Designing a minibinder against phage regulatory protein CII

The target is the phage regulatory protein CII (CP76). Its binding site is a mostly helical surface, where a long stretch of nonpolar side chains is bordered by polar and charged ones.

Target sequence: MTRDFSSYLKNHTEALVKDVGVEAACAITGKSKATLGRYYSHHDEHANRYMPIDTVAHLEDAAGYPHVTTALAELAGLHLARSRNDPSARDGHVTSDVALLSRRFGLLMEAYAEAIADNVITTAEARQMLAETMELQKVLVEMKLHLEAATD

Starting design, a minibinder of 91 residues: NEEIAKKFIKALKNPINNPKELIKIIDDLIEYLDDIDDSAEELLKLLDKKSNDDSGYKPRILKKPLLDRMEKAFEKIMEELIKSIKEKRKN

Backbone model:
């Protein structure tokens, strides 16, 4: 096994946070968005920063899939019984991911264009942009998991 | 803006031929989206302090240069997906 332990674990840590949703993950864990981001950052200055196991447990309780627990089992040469919710194992999801990504990016671009059209951004416009950014990130992370499976 | 969405809709059904390079492009796009999230949260805090007035405010971070950077990163992802479709059909 020559897989990069750090990169593999950090990618699944990001999937966990984005599966829960960053605002919800902050509320559940009591940690800032910046702190959660450092746990899955690939930058050299954060390379030794990993999500604590109790934080993993709290987020996985809220998530639809135990992303980090599954990754740890794989690194140990074990396989957990696959859930029907496993985002990395679902057939045909690449096509669905592209369609969702297209829709979400279009909605975000429309929200942004409306926000800058009169040089004024309202509270409603800012909330719309935040919501669309969150949904787009979920699709992107699922695409990354599908692509990660292909690099083995 | 509309051109990016149209290109996106046209990218259909493809396995990815160069997943490591595409993963890096996706990471860059996620990073840009994280910056937008931070900007929106800062804007919401400022608007809430102004007595919940929806008349708006002009944040520097949500200006056209950031949008252009997002569009460029997204175009790179779409270009790699389109290449993947074409190469699969040759193979």
């Amino acid at each position: 096994m020559t897989r990069d332990f750090s990169s593999y674990l950090k990618n699944h840590t990001e999937a966990l946070v984005k599966d829960v949703g960053v605002e919800a993950a902050c509320a559940i864990t009591g940690k800032s968005k910046a702190t959660l981001g450092r746990y899955y950052s690939h930058h050299d200055e954060h390379a030794n920063r990993y999500m604590p196991i109790d934080t993993v447990a709290h987020l996985e309780d809220a998530a639809g899939y135990p992303h980090v627990t599954t990754a740890l089992a794989e690194l140990a040469g074990l396989h957990l019984a696959r859930s029907r919710n496993d985002p990395s194992a679902r057939d045909g999801h690449v096509t669905s991911d592209v369609a969702l990504l297209s829709r979400r990016f279009g909605l975000l671009m429309e929200a942004y264009a409306e926000a800058i059209a009169d040089n004024v951004i309202t509270t409603a416009e800012a909330r719309q942009m935040l919501a669309e950014t969150m949904e787009l990130q979920k699709v992107l992370v699922e695409m990354k998991l599908h692509l990660e499976a292909a690099t083995d | 803006n509309e051109e990016i969405a149209k290109k996106f809709i046209k990218a259909l059904k493809n396995p990815i031929n160069n997943p490591k390079e595409l993963i890096k492009i996706i990471d860059d796009l996620i990073e840009y989206l994280d910056d937008i999230d931070d900007s929106a949260e800062e804007l919401l805090k400022l608007l809430d302090k102004k007595s919940n007035d929806d008349s708006g405010y002009k944040p520097r971070i949500l200006k056209k240069p950031l949008l252009d950077r997002m569009e460029k990163a997204f175009e790179k992802i779409m270009e790699e997906l389109i290449k993947s479709i074409k190469e699969k059909r040759k193979n």

The binder's second helix runs along the target from T123 to T151, with its acidic side chains reaching target K18, K33 and K144. The loop that follows meets target Y112 and I121, and the third helix covers the target from V98 to Y112. All structures and binding changes here come from a model's assessment of the interface, so they are computed rather than measured. Each variant is built on the best design so far, called the current lead.

1. Swap in F8->L, I30->L and K50->R, and the design is predicted to bind more strongly than the start. Binder I30 touched only target L140, whereas L30 also reaches Q137 and V141, which may reflect a better fit for leucine's shape. The smaller binder L8 keeps target V98 but gives up L101 and S102, and position 50 has no lasting contact either way. No single mutation can take the credit, and all three enter the current lead.

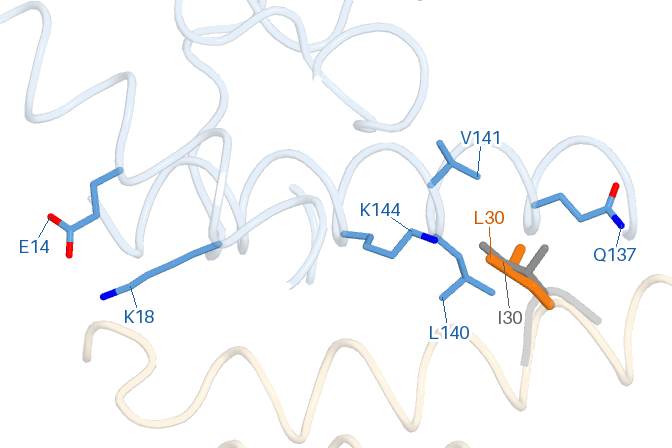
I30->L near target Q137, L140 and V141, with the old side chain in gray, the new one in orange and target residues in blue. Throughout, dashed lines are the polar contacts of just the one model drawn; the text goes by what most predictions agree on, which may be fewer bonds.

2. K64->F with E71->W weakens predicted binding. Binder F64 rests against target I116, which the lysine only grazed, and W71 adds target F105 to the existing M109 contact. These gains do not explain the decline, though two bulky rings may be hard to accommodate. Both mutations are dropped.

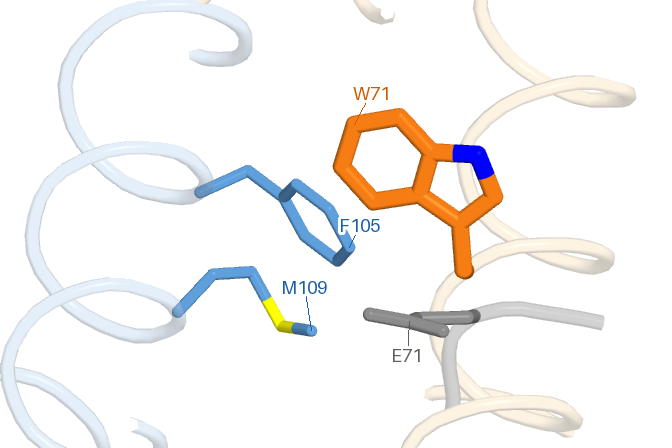
E71->W beside target F105 and M109.

3. Benchmarked against the current lead, the variant with L33->A and D37->E ranks higher for predicted binding. Binder A33 gives up most of the leucine's contact with target T133, L136 and Q137. However, E37, one carbon longer than aspartate, now hydrogen bonds to target Q137, and binder I36 and E41 gain contact with target T133 and L130, respectively. The smaller alanine may let the helix settle differently. Both mutations are kept.

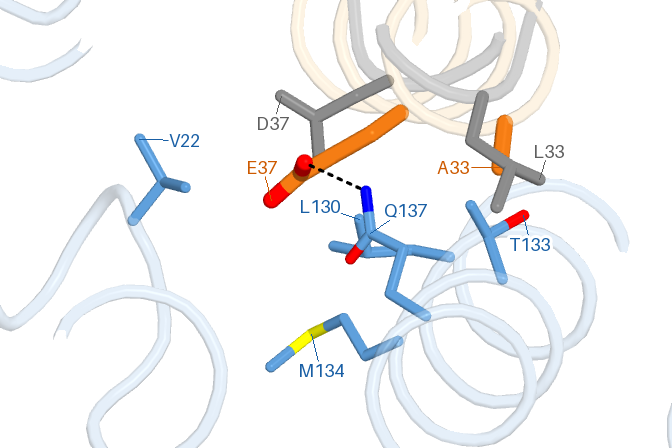
D37->E and L33->A near target L130, T133 and Q137, with the old binder laid onto the new pose.

4. Swap in I26->D and Y57->I, and the binder is predicted to be far weaker. It can no longer be placed reliably on the target, so the new contacts are unknown. Binder I26 lay against target L140, M143 and K144, while Y57 made a backbone hydrogen bond with target I121. Burying a charge at position 26 is a plausible cause, although the loop mutation may contribute. Neither is kept.

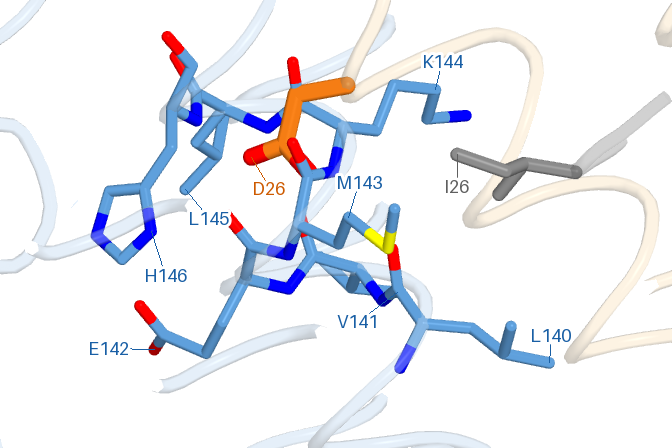
I26->D near target L140, M143 and K144, with the variant laid onto the earlier design's pose.

5. Together, L44->A, P59->N and E71->A sharply weaken modelled binding. Binder A44 only brushes target A126 and R127, N59 loses target I121, and A71 scarcely reaches target F105. Thinning the interface in three places probably outweighs the gains, which include a salt bridge from binder D48 to target R127. The current lead stands.

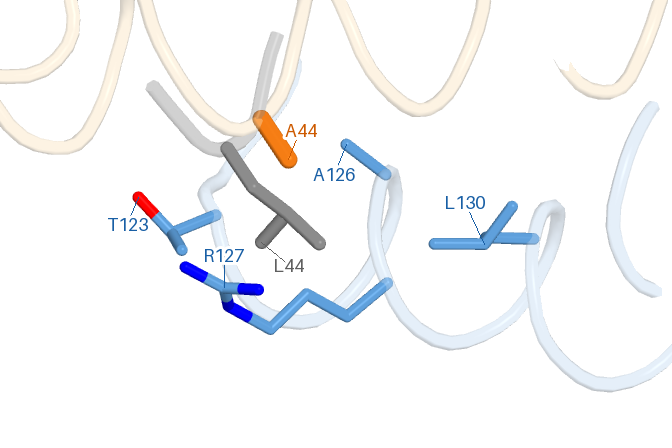
L44->A among target T123, A126, R127 and L130.

6. Compared with the current lead, the variant with E37->Q and A40->E ranks about equally for predicted binding. Binder Q37 preserves the hydrogen bond to target Q137, suggesting that this bond needs no charge. Binder E40 adds contact with target M129 and a hydrogen bond to T133, but binder I36 loses its own contact with that threonine. These changes may cancel, and neither mutation is adopted.

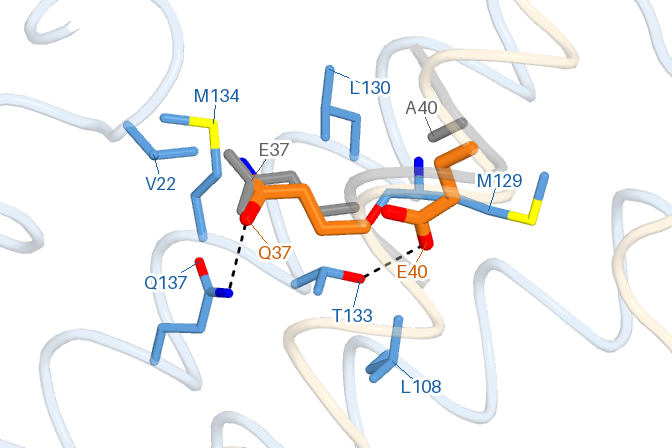
E37->Q and A40->E near target M129, L130, T133 and Q137.

7. Introduce I36->W and L44->I, and the binder is expected to hold more tightly. Binder W36 presents a larger surface to the same target residues, Y112 and T133, while I44 adds target L130 to A126 and R127. Binder D48 also forms a salt bridge with target R127, and the loop trades some contacts for others. Better nonpolar coverage may explain the gain, and the pair joins the current lead.

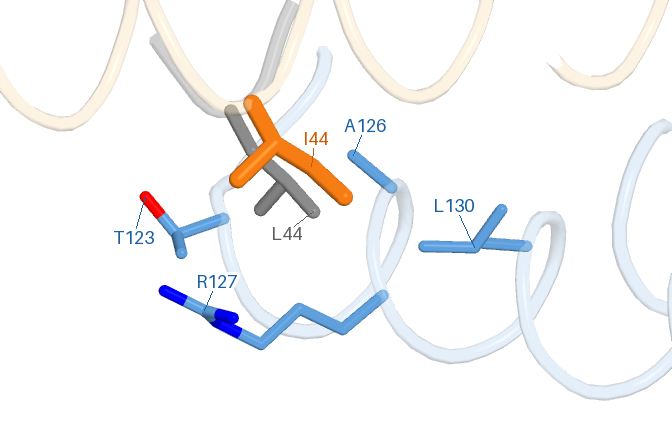
L44->I beside target A126, R127 and L130.

8. The combination of E2->L, L47->E and M78->Q weakens computed binding. Binder position 2 makes no stable contact in either form, and Q78 loses the methionine's faint touch on target V98 and S102. Binder E47 still meets target T123, but puts a charge where a nonpolar side chain sat. Binder I16, P59 and I77 also lose contacts, so the cost may be spread out. All three mutations are discarded.

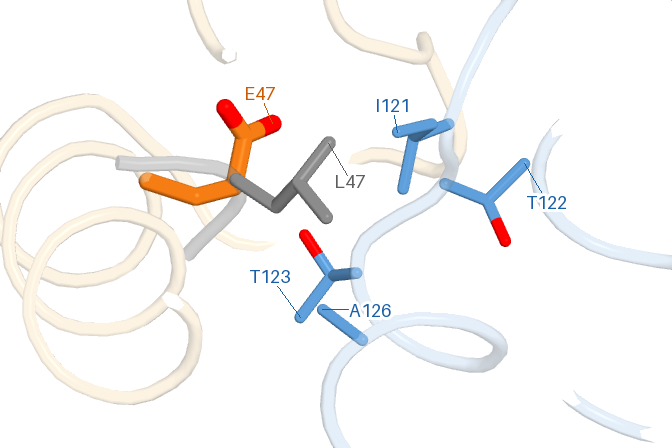
L47->E near target I121, T122, T123 and A126.

9. Set against the current lead, the variant with P19->A and E31->N ranks lower for predicted binding. Binder P19 touched target L147 and T151, whereas alanine reaches only T151. Binder N31 loses a marginal contact with target H43. Uncovering the target leucine, or losing proline's rigidity, could account for the decline. The current lead is unchanged.

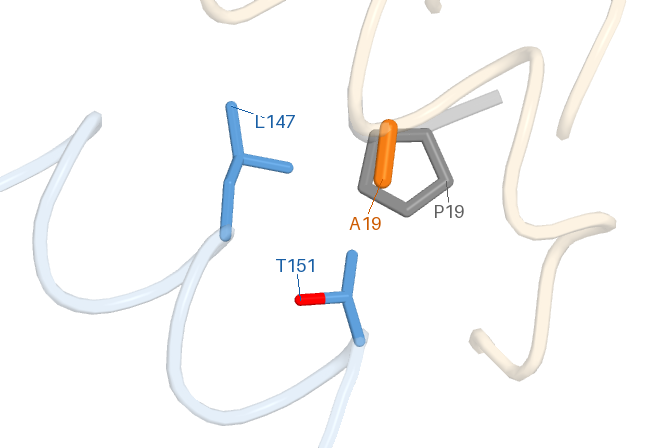
P19->A beside target L147 and T151.

10. Swap in L67->K alone, and the model predicts a far weaker binder. The lysine occupies the leucine's place against target M109 and Y112, while nearby binder P59 and L62 lose contact with target N119 and I121, respectively. A charged group is costly to remove from water, which probably makes lysine a poor match for this nonpolar patch even though it touches the same residues. Leucine stays.

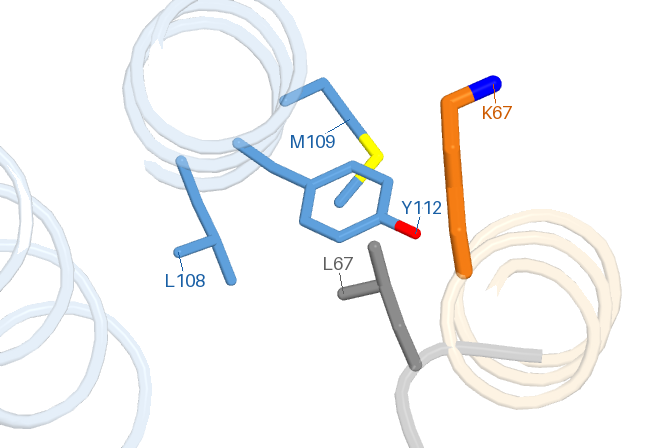
L67->K against target L108, M109 and Y112.

11. L29->V with L81->F greatly weakens predicted binding. Binder position 29 still touches target L140 and position 81 still touches target V98, so the contacts do not explain the drop. Valine's lower preference for helices or crowding by the phenylalanine ring might be responsible. Neither mutation is carried forward.

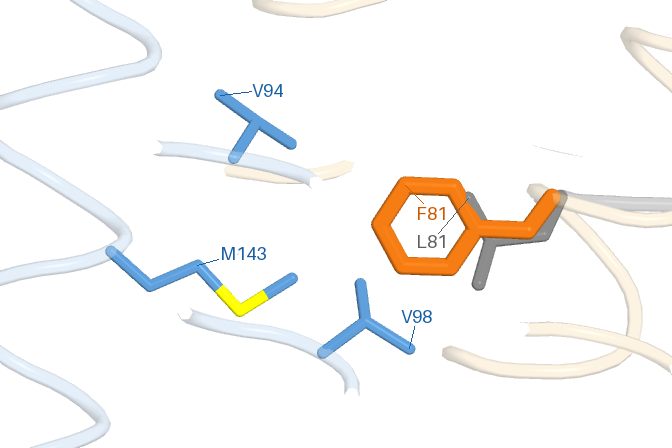
L81->F near target V94, V98 and M143.

12. Benchmarked against the current lead, the variant with I26->V and E71->V ranks about the same for modelled binding. Binder V26 keeps target L140 and M143 and also touches K144, while V71 keeps target F105 and loses M109. Read alongside variant 4, this suggests that position 26 tolerates a smaller side chain if it remains nonpolar. The current lead is retained.

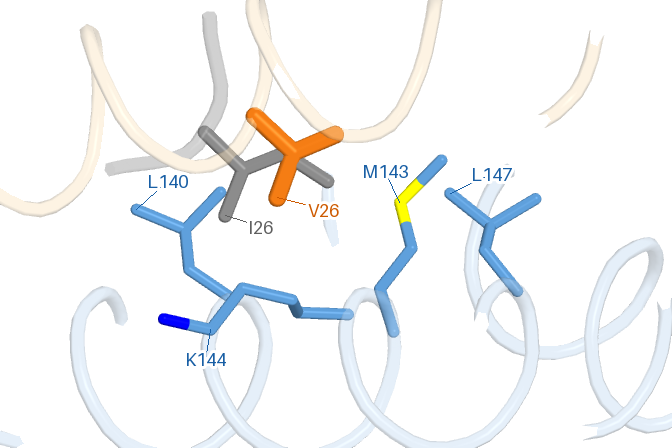
I26->V among target L140, M143, K144 and L147.

13. Put in A33->I, L62->F and L81->E, and the binder ends up far weaker in the prediction. No dependable arrangement of the complex emerges. Previously, binder A33 skimmed target T133 and Q137, L62 nestled among target Y112, I121 and M129, and L81 met target V98. Added bulk or a charge beside that valine could be to blame, but the effects cannot be separated. All three mutations are dropped.

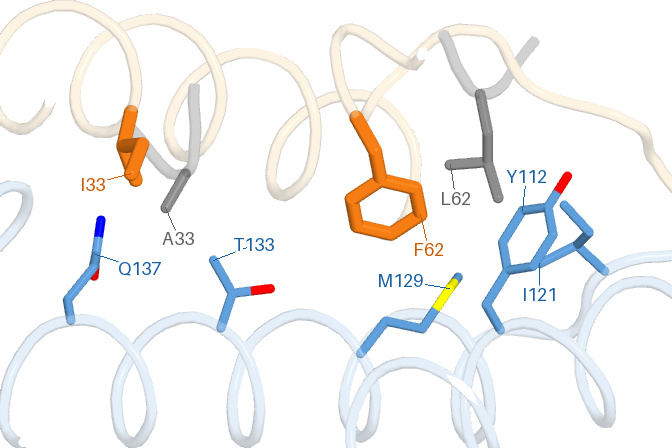
L62->F and A33->I near target Y112, I121, M129, T133 and Q137, with the variant laid onto the earlier design's pose.

14. L62->E by itself severely weakens predicted binding. The glutamate keeps none of the leucine's contacts with target Y112, I121 and M129, and binder P59 also comes away from target I116 and N119. Leucine therefore appears to anchor the loop in a nonpolar pocket that does not welcome a charge. The current lead keeps L62.

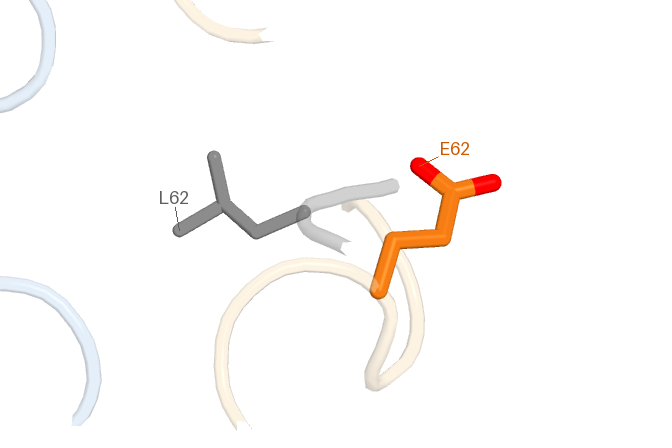
L62->E with the old binder laid onto the new pose and no target residue close enough to be drawn.

15. Relative to the current lead, the variant with I16->V, L30->Y and E37->V ranks far lower for computed binding. Binder V16 loses target V94, and V37 gains target T133 but cannot hydrogen bond to Q137 through its side chain. Binder Y30 meets the same target residues as leucine, with a much larger group. The lost bond and possible crowding are reasonable suspects, and the variant is set aside.

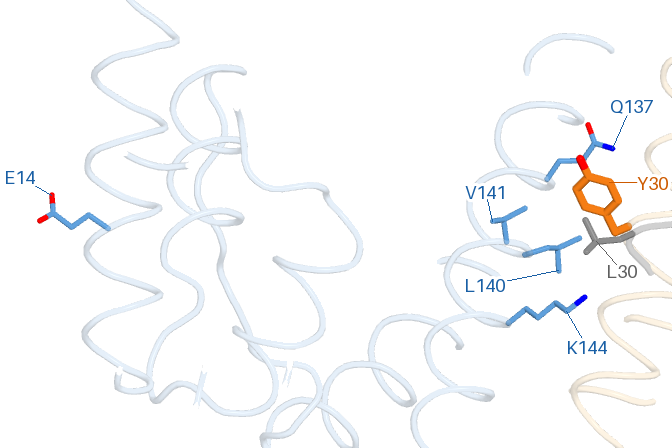
L30->Y near target Q137, L140, V141 and K144.

16. Swap in E41->R, and the result is predicted to be a stronger binder. Binder E41 formed a salt bridge with target K33 but also sat close to the negative target E23. Arginine pairs with E23 instead and still touches target L130. Turning that repulsion into attraction likely explains the gain, despite a lost backbone hydrogen bond between binder Y57 and target I121. The mutation is kept.

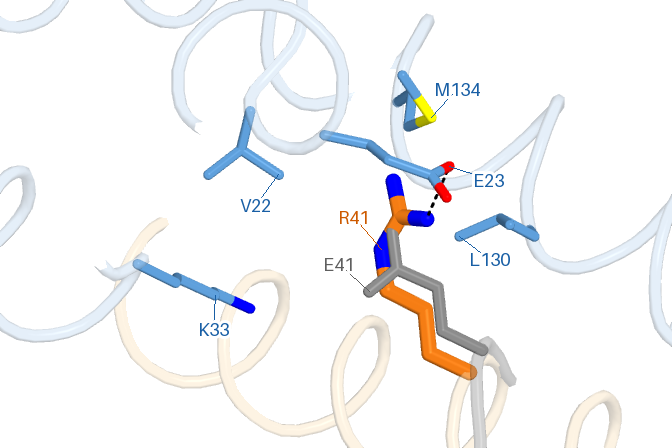
E41->R near target E23, K33 and L130.

Variant 16 is the best design overall, with predicted binding far better than the start. It carries F8->L, I30->L, L33->A, I36->W, D37->E, E41->R, L44->I and K50->R.

Final sequence: NEEIAKKLIKALKNPINNPKELIKIIDDLLEYADDWEDSARELIKLLDKRSNDDSGYKPRILKKPLLDRMEKAFEKIMEELIKSIKEKRKN

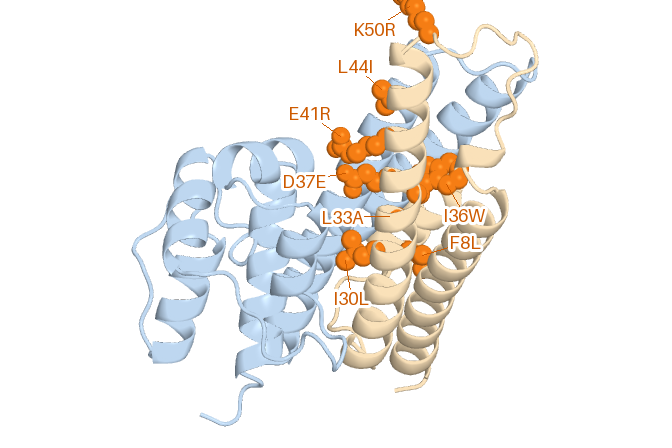
The whole final complex, with the target in pale blue, the binder in pale orange and side chains that differ from the start as orange spheres.

The predictions favor a binder that covers this target's long nonpolar surface with nonpolar side chains. The clearest cases are binder L62, against target Y112 and M129, and binder L67, against target M109 and Y112, since a single charged replacement at either sharply lowers predicted binding. Evidence from combined mutations is less direct, but supports isoleucine or valine at binder position 26, leucine at 30, tryptophan at 36 and isoleucine at 44. It also supports alanine at 33 and keeping P19, L29, P59 and L81.

Along the polar border, the predictions favor matched partners: arginine at binder position 41 for target E23, and glutamate or glutamine at 37 to hydrogen bond with target Q137. In the final model, binder D27, D34, D38 and D48 also pair with target K144, K18, K33 and R127, respectively. The changes to avoid are putting charges on the nonpolar anchors, placing binder acid at 41 beside target E23, and trimming several interface side chains down to little or no contact. Larger aromatic rings call for caution too, as variants carrying them at binder positions 30, 62, 64, 71 or 81, always alongside other mutations, are all predicted to bind more weakly.